User: The target is the hydrogenase maturation factor HypA from Desulfovibrionaceae: MHEISLMSDIMRIATEELVRHGGRRLTLVRVRYGVLNQIVPDAMRMAFDAFIAGTPHEGAALELKEEPLRLRCRGCGKEREAASREEMFRPCPSCGKFAGFECRAGDGIFLDHLEAE

The starting nanobody, numbered sequentially along its chain, is: EVQLVESGGGLVQPGGSLRLSCTASGMLYKIDSAGWYRQAPGNQRELAATIARSGLQIYADSVKGRFTISRDKNTVYLQMNSLKPEDTAVYYCHLFNEPDDGPPTDYWGQGTQVTVSS

Predicted starting complex, target first:
């Protein structure tokens, strides 16, 4: 499952950073992700709870933030919130050119913040 | 033996940009995460950015919004924009592999100097 594999990476990296900095217990993990990444929040929470159960990190909080898709036309520079990924393969609705789009938000998975003691 | 080849460092003025790259020489293998650590004189080596096989990205607070990590096959890139004197450090490429049938292994580059000064 995508969320289980992702949470495995999160917990590996988070615990490595915890040990590097001399901490013993995570208290908060914050993840920001784009709508294009199709993350299921309940699956993420279930995976997180499974990873911390019976460990020193039991009781740690998971914060999840979804970012909407925003596109910038490479031809005219106008930004807009897009309804779907399919808009990236169409001409710009503002200038009509098929210059492509830069994804300004809504595509990417980030470990934003960790807290520990 | 796996060797990491780093490039793209150098001297740049404040506000400038550099793009670091790191390529693993040798056999293809599963890379579970790849990234860059940095060490300024007198400081401990610290994480700058890393990207996991799942696409998870992590950045140090000091570089968020200015640095972008990406990966294409066996090469990891660090795009560094809006560089500040505080970014001056030796940047080390790091690869992590956790094979199904073996111990976790870290691979480190030799380091490339990034200097930001007026």
């Amino acid at each position: 499952m995508h969320e289980i594999s992702l949470m495995s990476d999160i917990m590996r990296i988070a615990t490595e950073e915890l040990v590097r900095h001399g901490g013993r217990r995570l208290t908060l993990v914050r993840v920001r992700y784009g709508v294009l990444n199709q993350i299921v929040p309940d699956a993420m929470r279930m995976a997180f709870d499974a990873f911390i159960a019976g460990t020193p990190h039991e009781g740690a909080a998971l914060e999840l933030k979804e970012e909407p898709l925003r596109l910038r036309c490479r031809g005219c520079g106008k930004e807009r919130e897009a309804a779907s990924r399919e808009e990236m393969f169409r001409p710009c609705p503002s200038c009509g050119k098929f210059a492509g789009f830069e994804c300004r938000a809504g595509d990417g998975i980030f470990l934003d913040h960790l807290e520990a003691e | 033996e796996v060797q990491l080849v780093e490039s793209g460092g150098g001297l740049v003025q404040p506000g400038g940009s550099l793009r670091l790259s790191c390529t693993a020489s040798g056999m293809l293998y599963k890379i579970d995460s790849a990234g860059w650590y940095r060490q300024a004189p007198g400081n401990q080596r610290e994480l700058a950015a890393t990207i996991a096989r799942s696409g998870l990205q992590i950045y140090a607070d000091s570089v968020k919004g200015r640095f972008t990590i990406s990966r294409d096959k066996n090469t990891v890139y660090l795009q560094m924009n809006s560089l500040k004197p505080e970014d001056t450090a030796v940047y080390y490429c790091h690869l992590f592999n956790e094979p199904d049938d073996g111990p976790p292994t870290d691979y480190w580059g030799q380091g490339t100097q990034v200097t930001v000064s007026s």

Expert: All structures and binding effects discussed here are computed, not measured.

User: The first variant is D32Y, in CDR1, where the backbone of Asp32 hydrogen-bonds to the target's Arg12. What happens?

Expert: Predicted binding is weaker. Tyr32 lies against Arg12 and hydrogen-bonds to the target's Asp9, but these contacts apparently do not make up for the lost backbone bond.

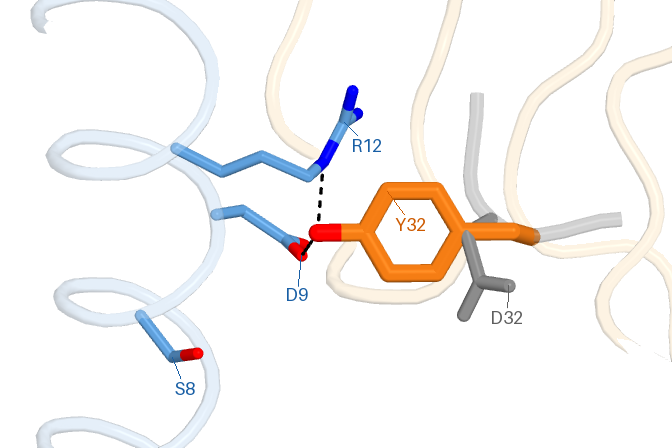
D32Y near Ser8, Asp9 and Arg12, with the old side chain gray, the new one orange and target residues blue. Dashes in these pictures mark polar contacts in a single prediction; some don't hold up in repeat predictions, and the text doesn't count them.

User: Phe96 in CDR3 rests against the target's Arg12. What about F96V?

Expert: It is predicted to be tolerated, with little change, though the starting design remains the best so far. Val96 has no lasting contact with HypA, which suggests the ring contributes little.

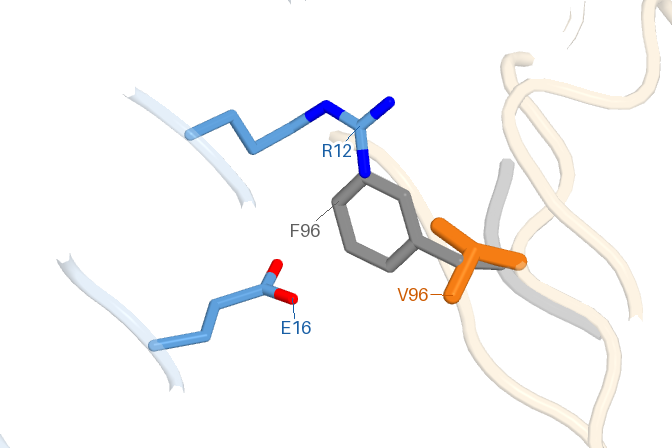
F96V beside the target's Arg12 and Glu16.

User: And L28I, Q57E and F96E together? Leu28 in CDR1 has no stable target contact, and Phe96 meets Arg12. Gln57 in CDR2 touches the target's Phe110 and forms backbone hydrogen bonds with Ile109 and Leu111.

Expert: This is a far poorer predicted binder, with no reliable placement on HypA. A charge at 57 might disturb the pairing with the target's strand, but no single mutation can be blamed.

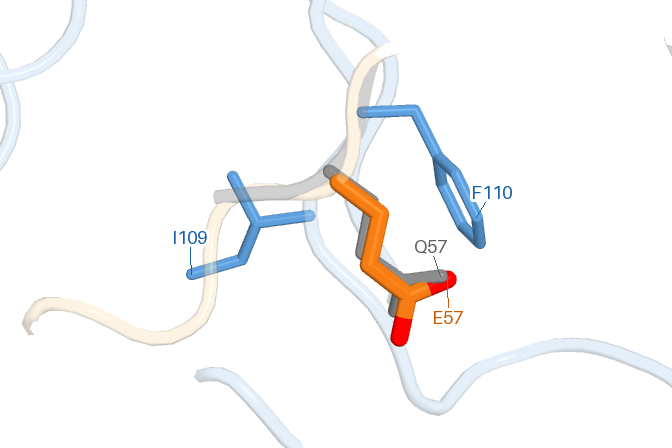
Q57E overlaid on the earlier pose, near the target's Ile109 and Phe110.

User: Next come G55S and L56W in CDR2. Gly55 grazes the target's Ile109, while Leu56 nestles among Leu6, Asp9 and Ile10 of a helix and Ile109, Phe110 and Leu111 of the strand.

Expert: Predicted binding is much weaker, and the nanobody's position becomes uncertain. Tryptophan may be too bulky for this largely hydrophobic pocket, although Ser55 could also contribute.

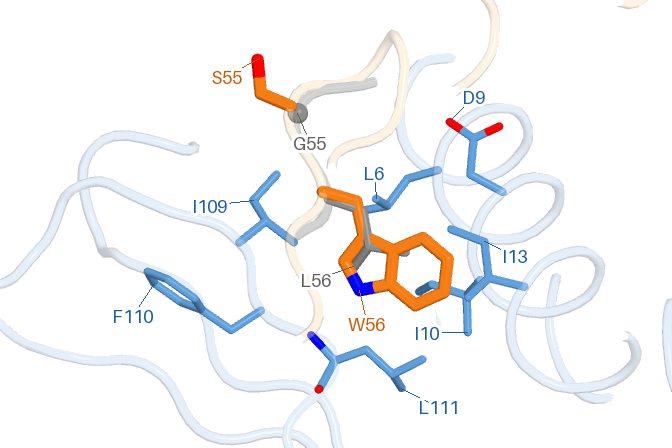
L56W and G55S overlaid on the earlier pose, with target residues including Leu6, Ile10 and Leu111.

User: What does L56T do alone, in that same pocket?

Expert: It is predicted to be severely damaging, leaving no trustworthy pose. Threonine is shorter, branched near the backbone and polar, so it probably fills the pocket poorly while burying a hydroxyl.

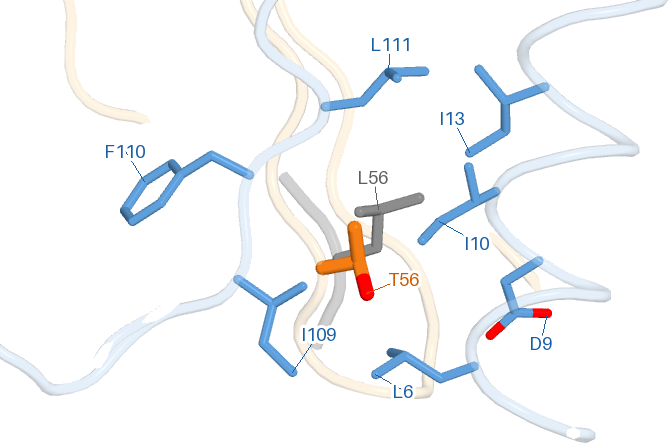
L56T among target residues including Leu6, Ile10, Ile109 and Leu111.

User: How about G55N alone, given that Gly55 only brushes the target's Ile109?

Expert: The variant is a much poorer predicted binder, without a dependable pose. So faint a contact does not explain that. Glycine's flexibility may help the loop position Leu56.

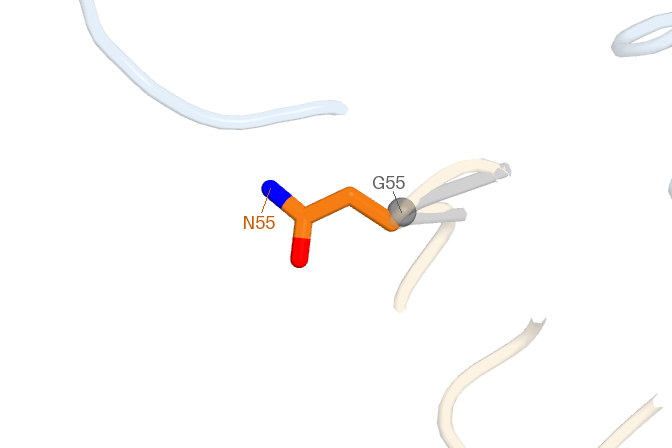
G55N overlaid on the earlier pose, with no target residue close enough to draw.

User: And L28I by itself, where Leu28 makes no lasting contact with HypA?

Expert: Predicted binding is stronger, and this becomes the best design so far. Ile28 has no stable contact either, and Asp32 loses its backbone bond to the target's Arg12, so the contacts do not explain the gain. That bond is evidently dispensable here, and its loss may not be what hurt D32Y.

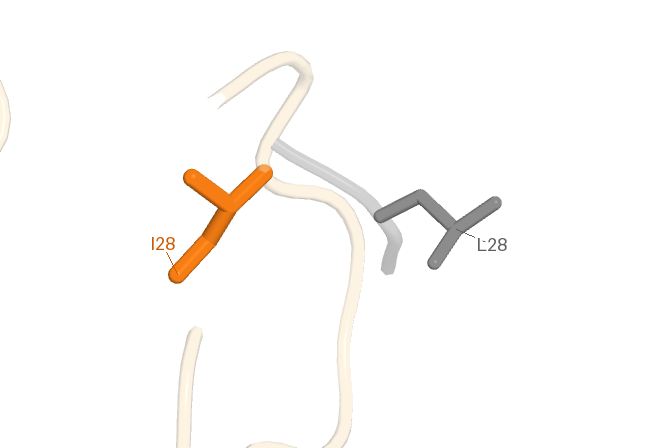
L28I, with no target residue close enough to draw.

User: Keeping Ile28, what does A52S do? Ala52 in CDR2 sits against the target's Asp9.

Expert: It makes a poorer predicted binder. Ser52 keeps the contact and adds a hydrogen bond to Asp9. The binder's Ser54 already bonds to that aspartate, so another hydroxyl may not repay the cost of shedding its water.

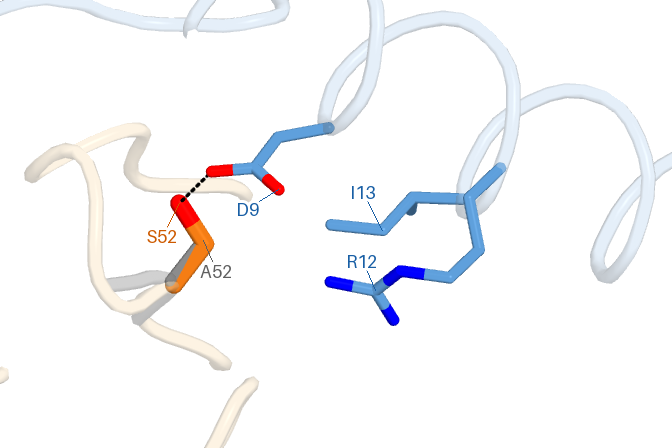
A52S near the target's Asp9, Arg12 and Ile13.

User: Now I58F with E98R. Ile58 in CDR2 contacts the target's Ile13 and Leu111, and Glu98 in CDR3 just skims Arg12.

Expert: The pair is predicted to be advantageous and joins Ile28 in the best design so far. Phe58 keeps both contacts and also reaches the target's Glu17, while the binder's Thr50 now meets Ile13. Arg98 has no persistent contact. The ring plausibly covers the hydrophobic patch more fully, though this variant cannot separate the two mutations.

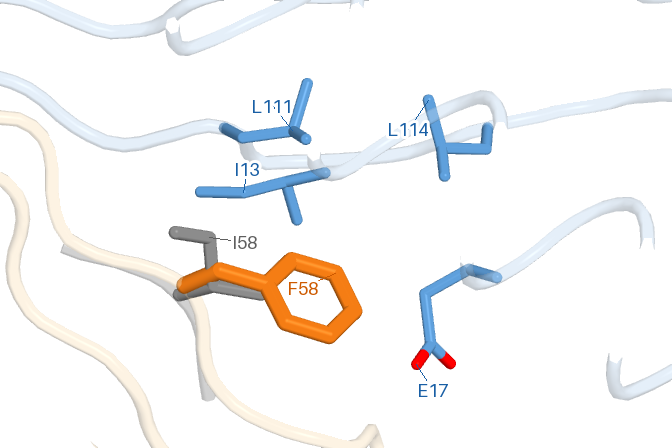
I58F beside the target's Ile13, Glu17, Leu111 and Leu114.

User: What about D32G, L56M and F58R? Asp32 now only grazes the target's Arg12, Leu56 fills the pocket between helix and strand, and Phe58 covers Ile13, Glu17 and Leu111.

Expert: Predicted binding is far weaker, and no convincing complex emerges. Altering the pocket residue while putting a charge on the hydrophobic patch may undermine the core of the interface, but each mutation's share is unknown.

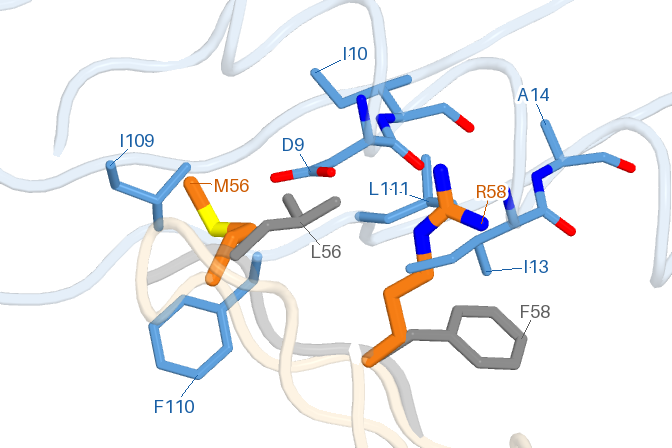
L56M and F58R overlaid on the earlier pose, with target residues including Ile10, Ile13 and Leu111.

User: Suppose those same pocket and patch positions take L56V and F58L?

Expert: That is a poorer predicted binder. Val56 touches only the target's Asp9 and Ile10, losing Leu6 and the strand. Leu58 keeps the ring's partners, but the binder's Leu47 loses Glu17 and Thr50 loses Ile13. The smaller side chains probably leave the interface underfilled.

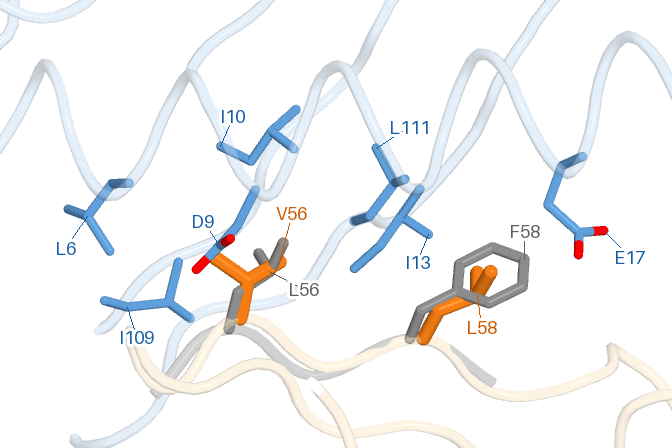
L56V and F58L with target residues including Asp9, Ile10, Ile13 and Leu111.

User: Next are S54E and G55T. Ser54 touches the target's Leu6 and hydrogen-bonds to Asp9, and Gly55 lightly brushes Ile109.

Expert: Together they are predicted to be damaging. Glu54 has no stable contact, while Thr55 still grazes Ile109, so a side chain at 55 need not abolish the pose. The binder's Arg53 gains a salt bridge to Asp9, and Arg98 comes near the target's like-charged Arg12. Swapping a hydrogen-bond donor for an acid beside Asp9 is a plausible cause, though it is not isolated.

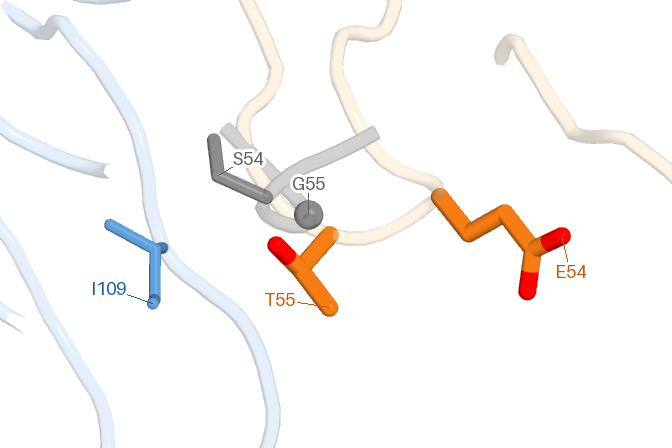
S54E and G55T near the target's Ile109, with the old binder overlaid on the new pose.

User: And D32E with F58I? Asp32 skims the target's Arg12, and Phe58 lies over Ile13, Glu17 and Leu111.

Expert: Predicted binding is much weaker. Glu32 ends up near the target's Asp9, another negative charge. Ile58 keeps Ile13 and Leu111 but misses Glu17, and the binder's Thr50 loses Ile13. Repulsion and reduced coverage could both matter.

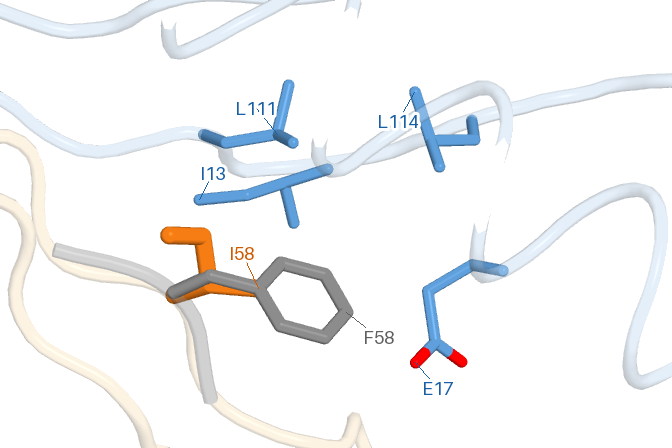
F58I beside the target's Ile13, Glu17, Leu111 and Leu114.

User: What if D32E comes with S33R and F96I? At the target's Arg12, Asp32 makes faint contact, its CDR1 neighbor Ser33 makes a hydrogen bond, and Phe96 rests its ring.

Expert: This is a better predicted binder, and all three mutations carry into the best design so far. Glu32 now lies along Arg12 in a salt bridge, while Arg33 touches the target's Ile13 and forms a salt bridge with Glu16. Ile96 has no lasting contact. Matching the helix's charges may outweigh the drawbacks: the binder's Arg98 sits near Arg12, Leu47 loses Glu17, and Thr50's contact with Ile13 fades. No mutation earns the credit alone, and Glu32's placement seems to depend on the residues around it.

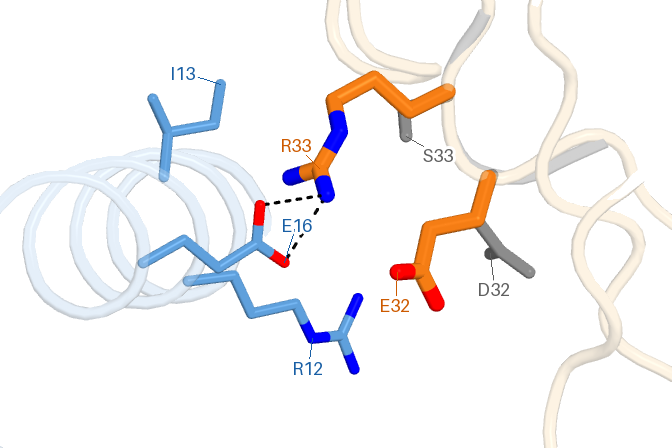
S33R and D32E with the target's Arg12, Ile13 and Glu16.

User: From there, how do T50S and L56Y fare? Thr50 in CDR2 now just brushes the target's Ile13, and Leu56 still occupies the pocket.

Expert: They are predicted to be highly damaging, and the binder has no reliable placement. Tyrosine may be too large and polar for the pocket, though Ser50 cannot be ruled out.

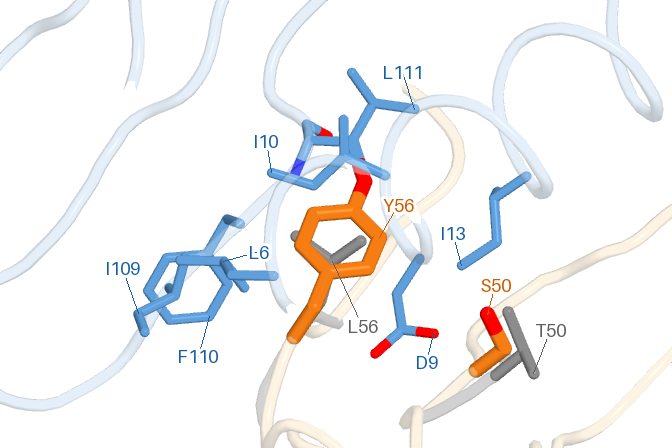
L56Y and T50S with target residues including Leu6, Ile10, Ile13 and Leu111.

User: What about E32Q and A52R? Glu32 has its salt bridge to the target's Arg12, and Ala52 sits against Asp9.

Expert: The result is a far poorer predicted binder. Gln32 loses stable contact. Arg52 touches the target's Asp9 and Ile13 and forms salt bridges with Asp9 and Glu16, but comes close to the positive Arg12. The binder's Leu56 gains Ile13 and Arg98 is no longer near Arg12, while Arg33 loses Ile13 and Ser54 loses its backbone bond to Asp9. Crowding at 52 and the lost charge pair at 32 probably outweigh the new bridges.

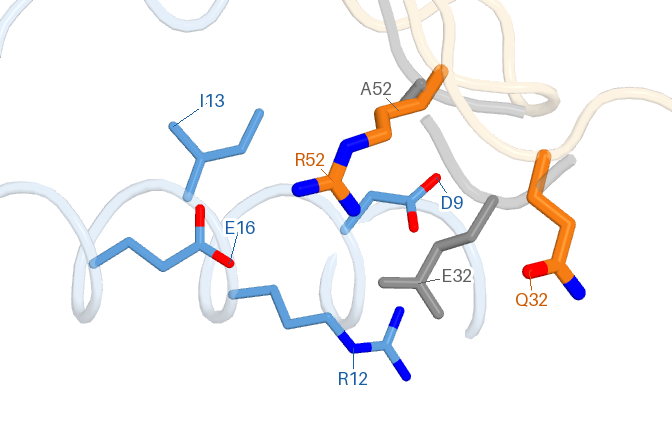
A52R and E32Q near the target's Asp9, Arg12, Ile13 and Glu16.

User: And G55K, L56Y and Q57M? Gly55 grazes the target's Ile109, Leu56 fills the pocket, and Gln57 pairs with the strand while touching Phe110.

Expert: Predicted binding is far weaker, with no credible pose. Tyr56 may again fit badly, but either neighboring mutation could also distort the loop.

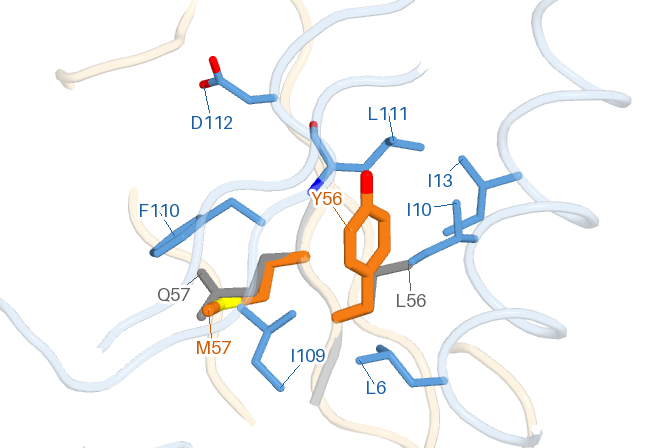
L56Y and Q57M overlaid on the earlier pose, with target residues including Ile109, Phe110 and Leu111.

User: Which design is best overall?

Expert: The one carrying L28I, D32E, S33R, I58F, F96I and E98R. It is a far better predicted binder than the start, with a confidently modelled interface: EVQLVESGGGLVQPGGSLRLSCTASGMIYKIERAGWYRQAPGNQRELAATIARSGLQFYADSVKGRFTISRDKNTVYLQMNSLKPEDTAVYYCHLINRPDDGPPTDYWGQGTQVTVSS

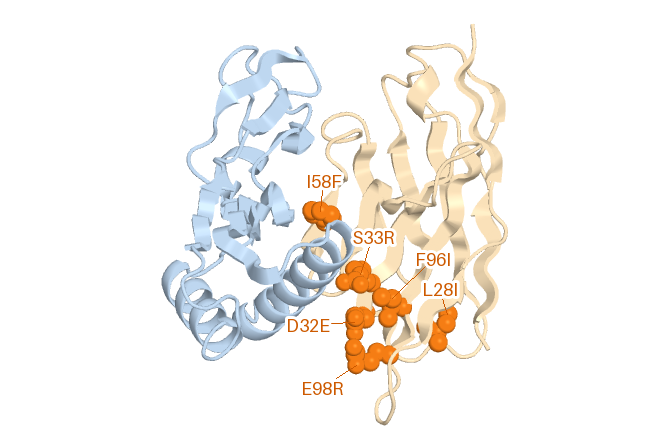
The whole final complex, with the target pale blue, the binder pale orange and the side chains that differ from the start as orange spheres.

User: So what does HypA want from a binder?

Expert: The predictions favor a CDR2 anchored between the target's helix and strand. Leucine at 56 fills the pocket around Leu6, Ile10, Ile109 and Leu111, and every variant replacing it fares worse, though only threonine appears alone. Gln57 pairs with the strand through its backbone, Tyr59 rests on the target's Phe110, and the framework's Lys64 hydrogen-bonds to the backbone of Asp112. At 58, an aromatic ring over Ile13, Glu17 and Leu111 appears preferable.

Beside the target's Asp9, the predictions favor small residues: alanine at 52 and a hydrogen-bonding serine at 54, followed by glycine at 55. In CDR1 they favor complementary charges, introduced together, with Glu32 facing the target's Arg12 and Arg33 facing Glu16. Isoleucine at 28 helps for reasons the contacts do not reveal, and 96 needs no ring.

They argue against resizing the pocket residue, placing acids near Asp9, and adding polar contacts at the expense of a close fit.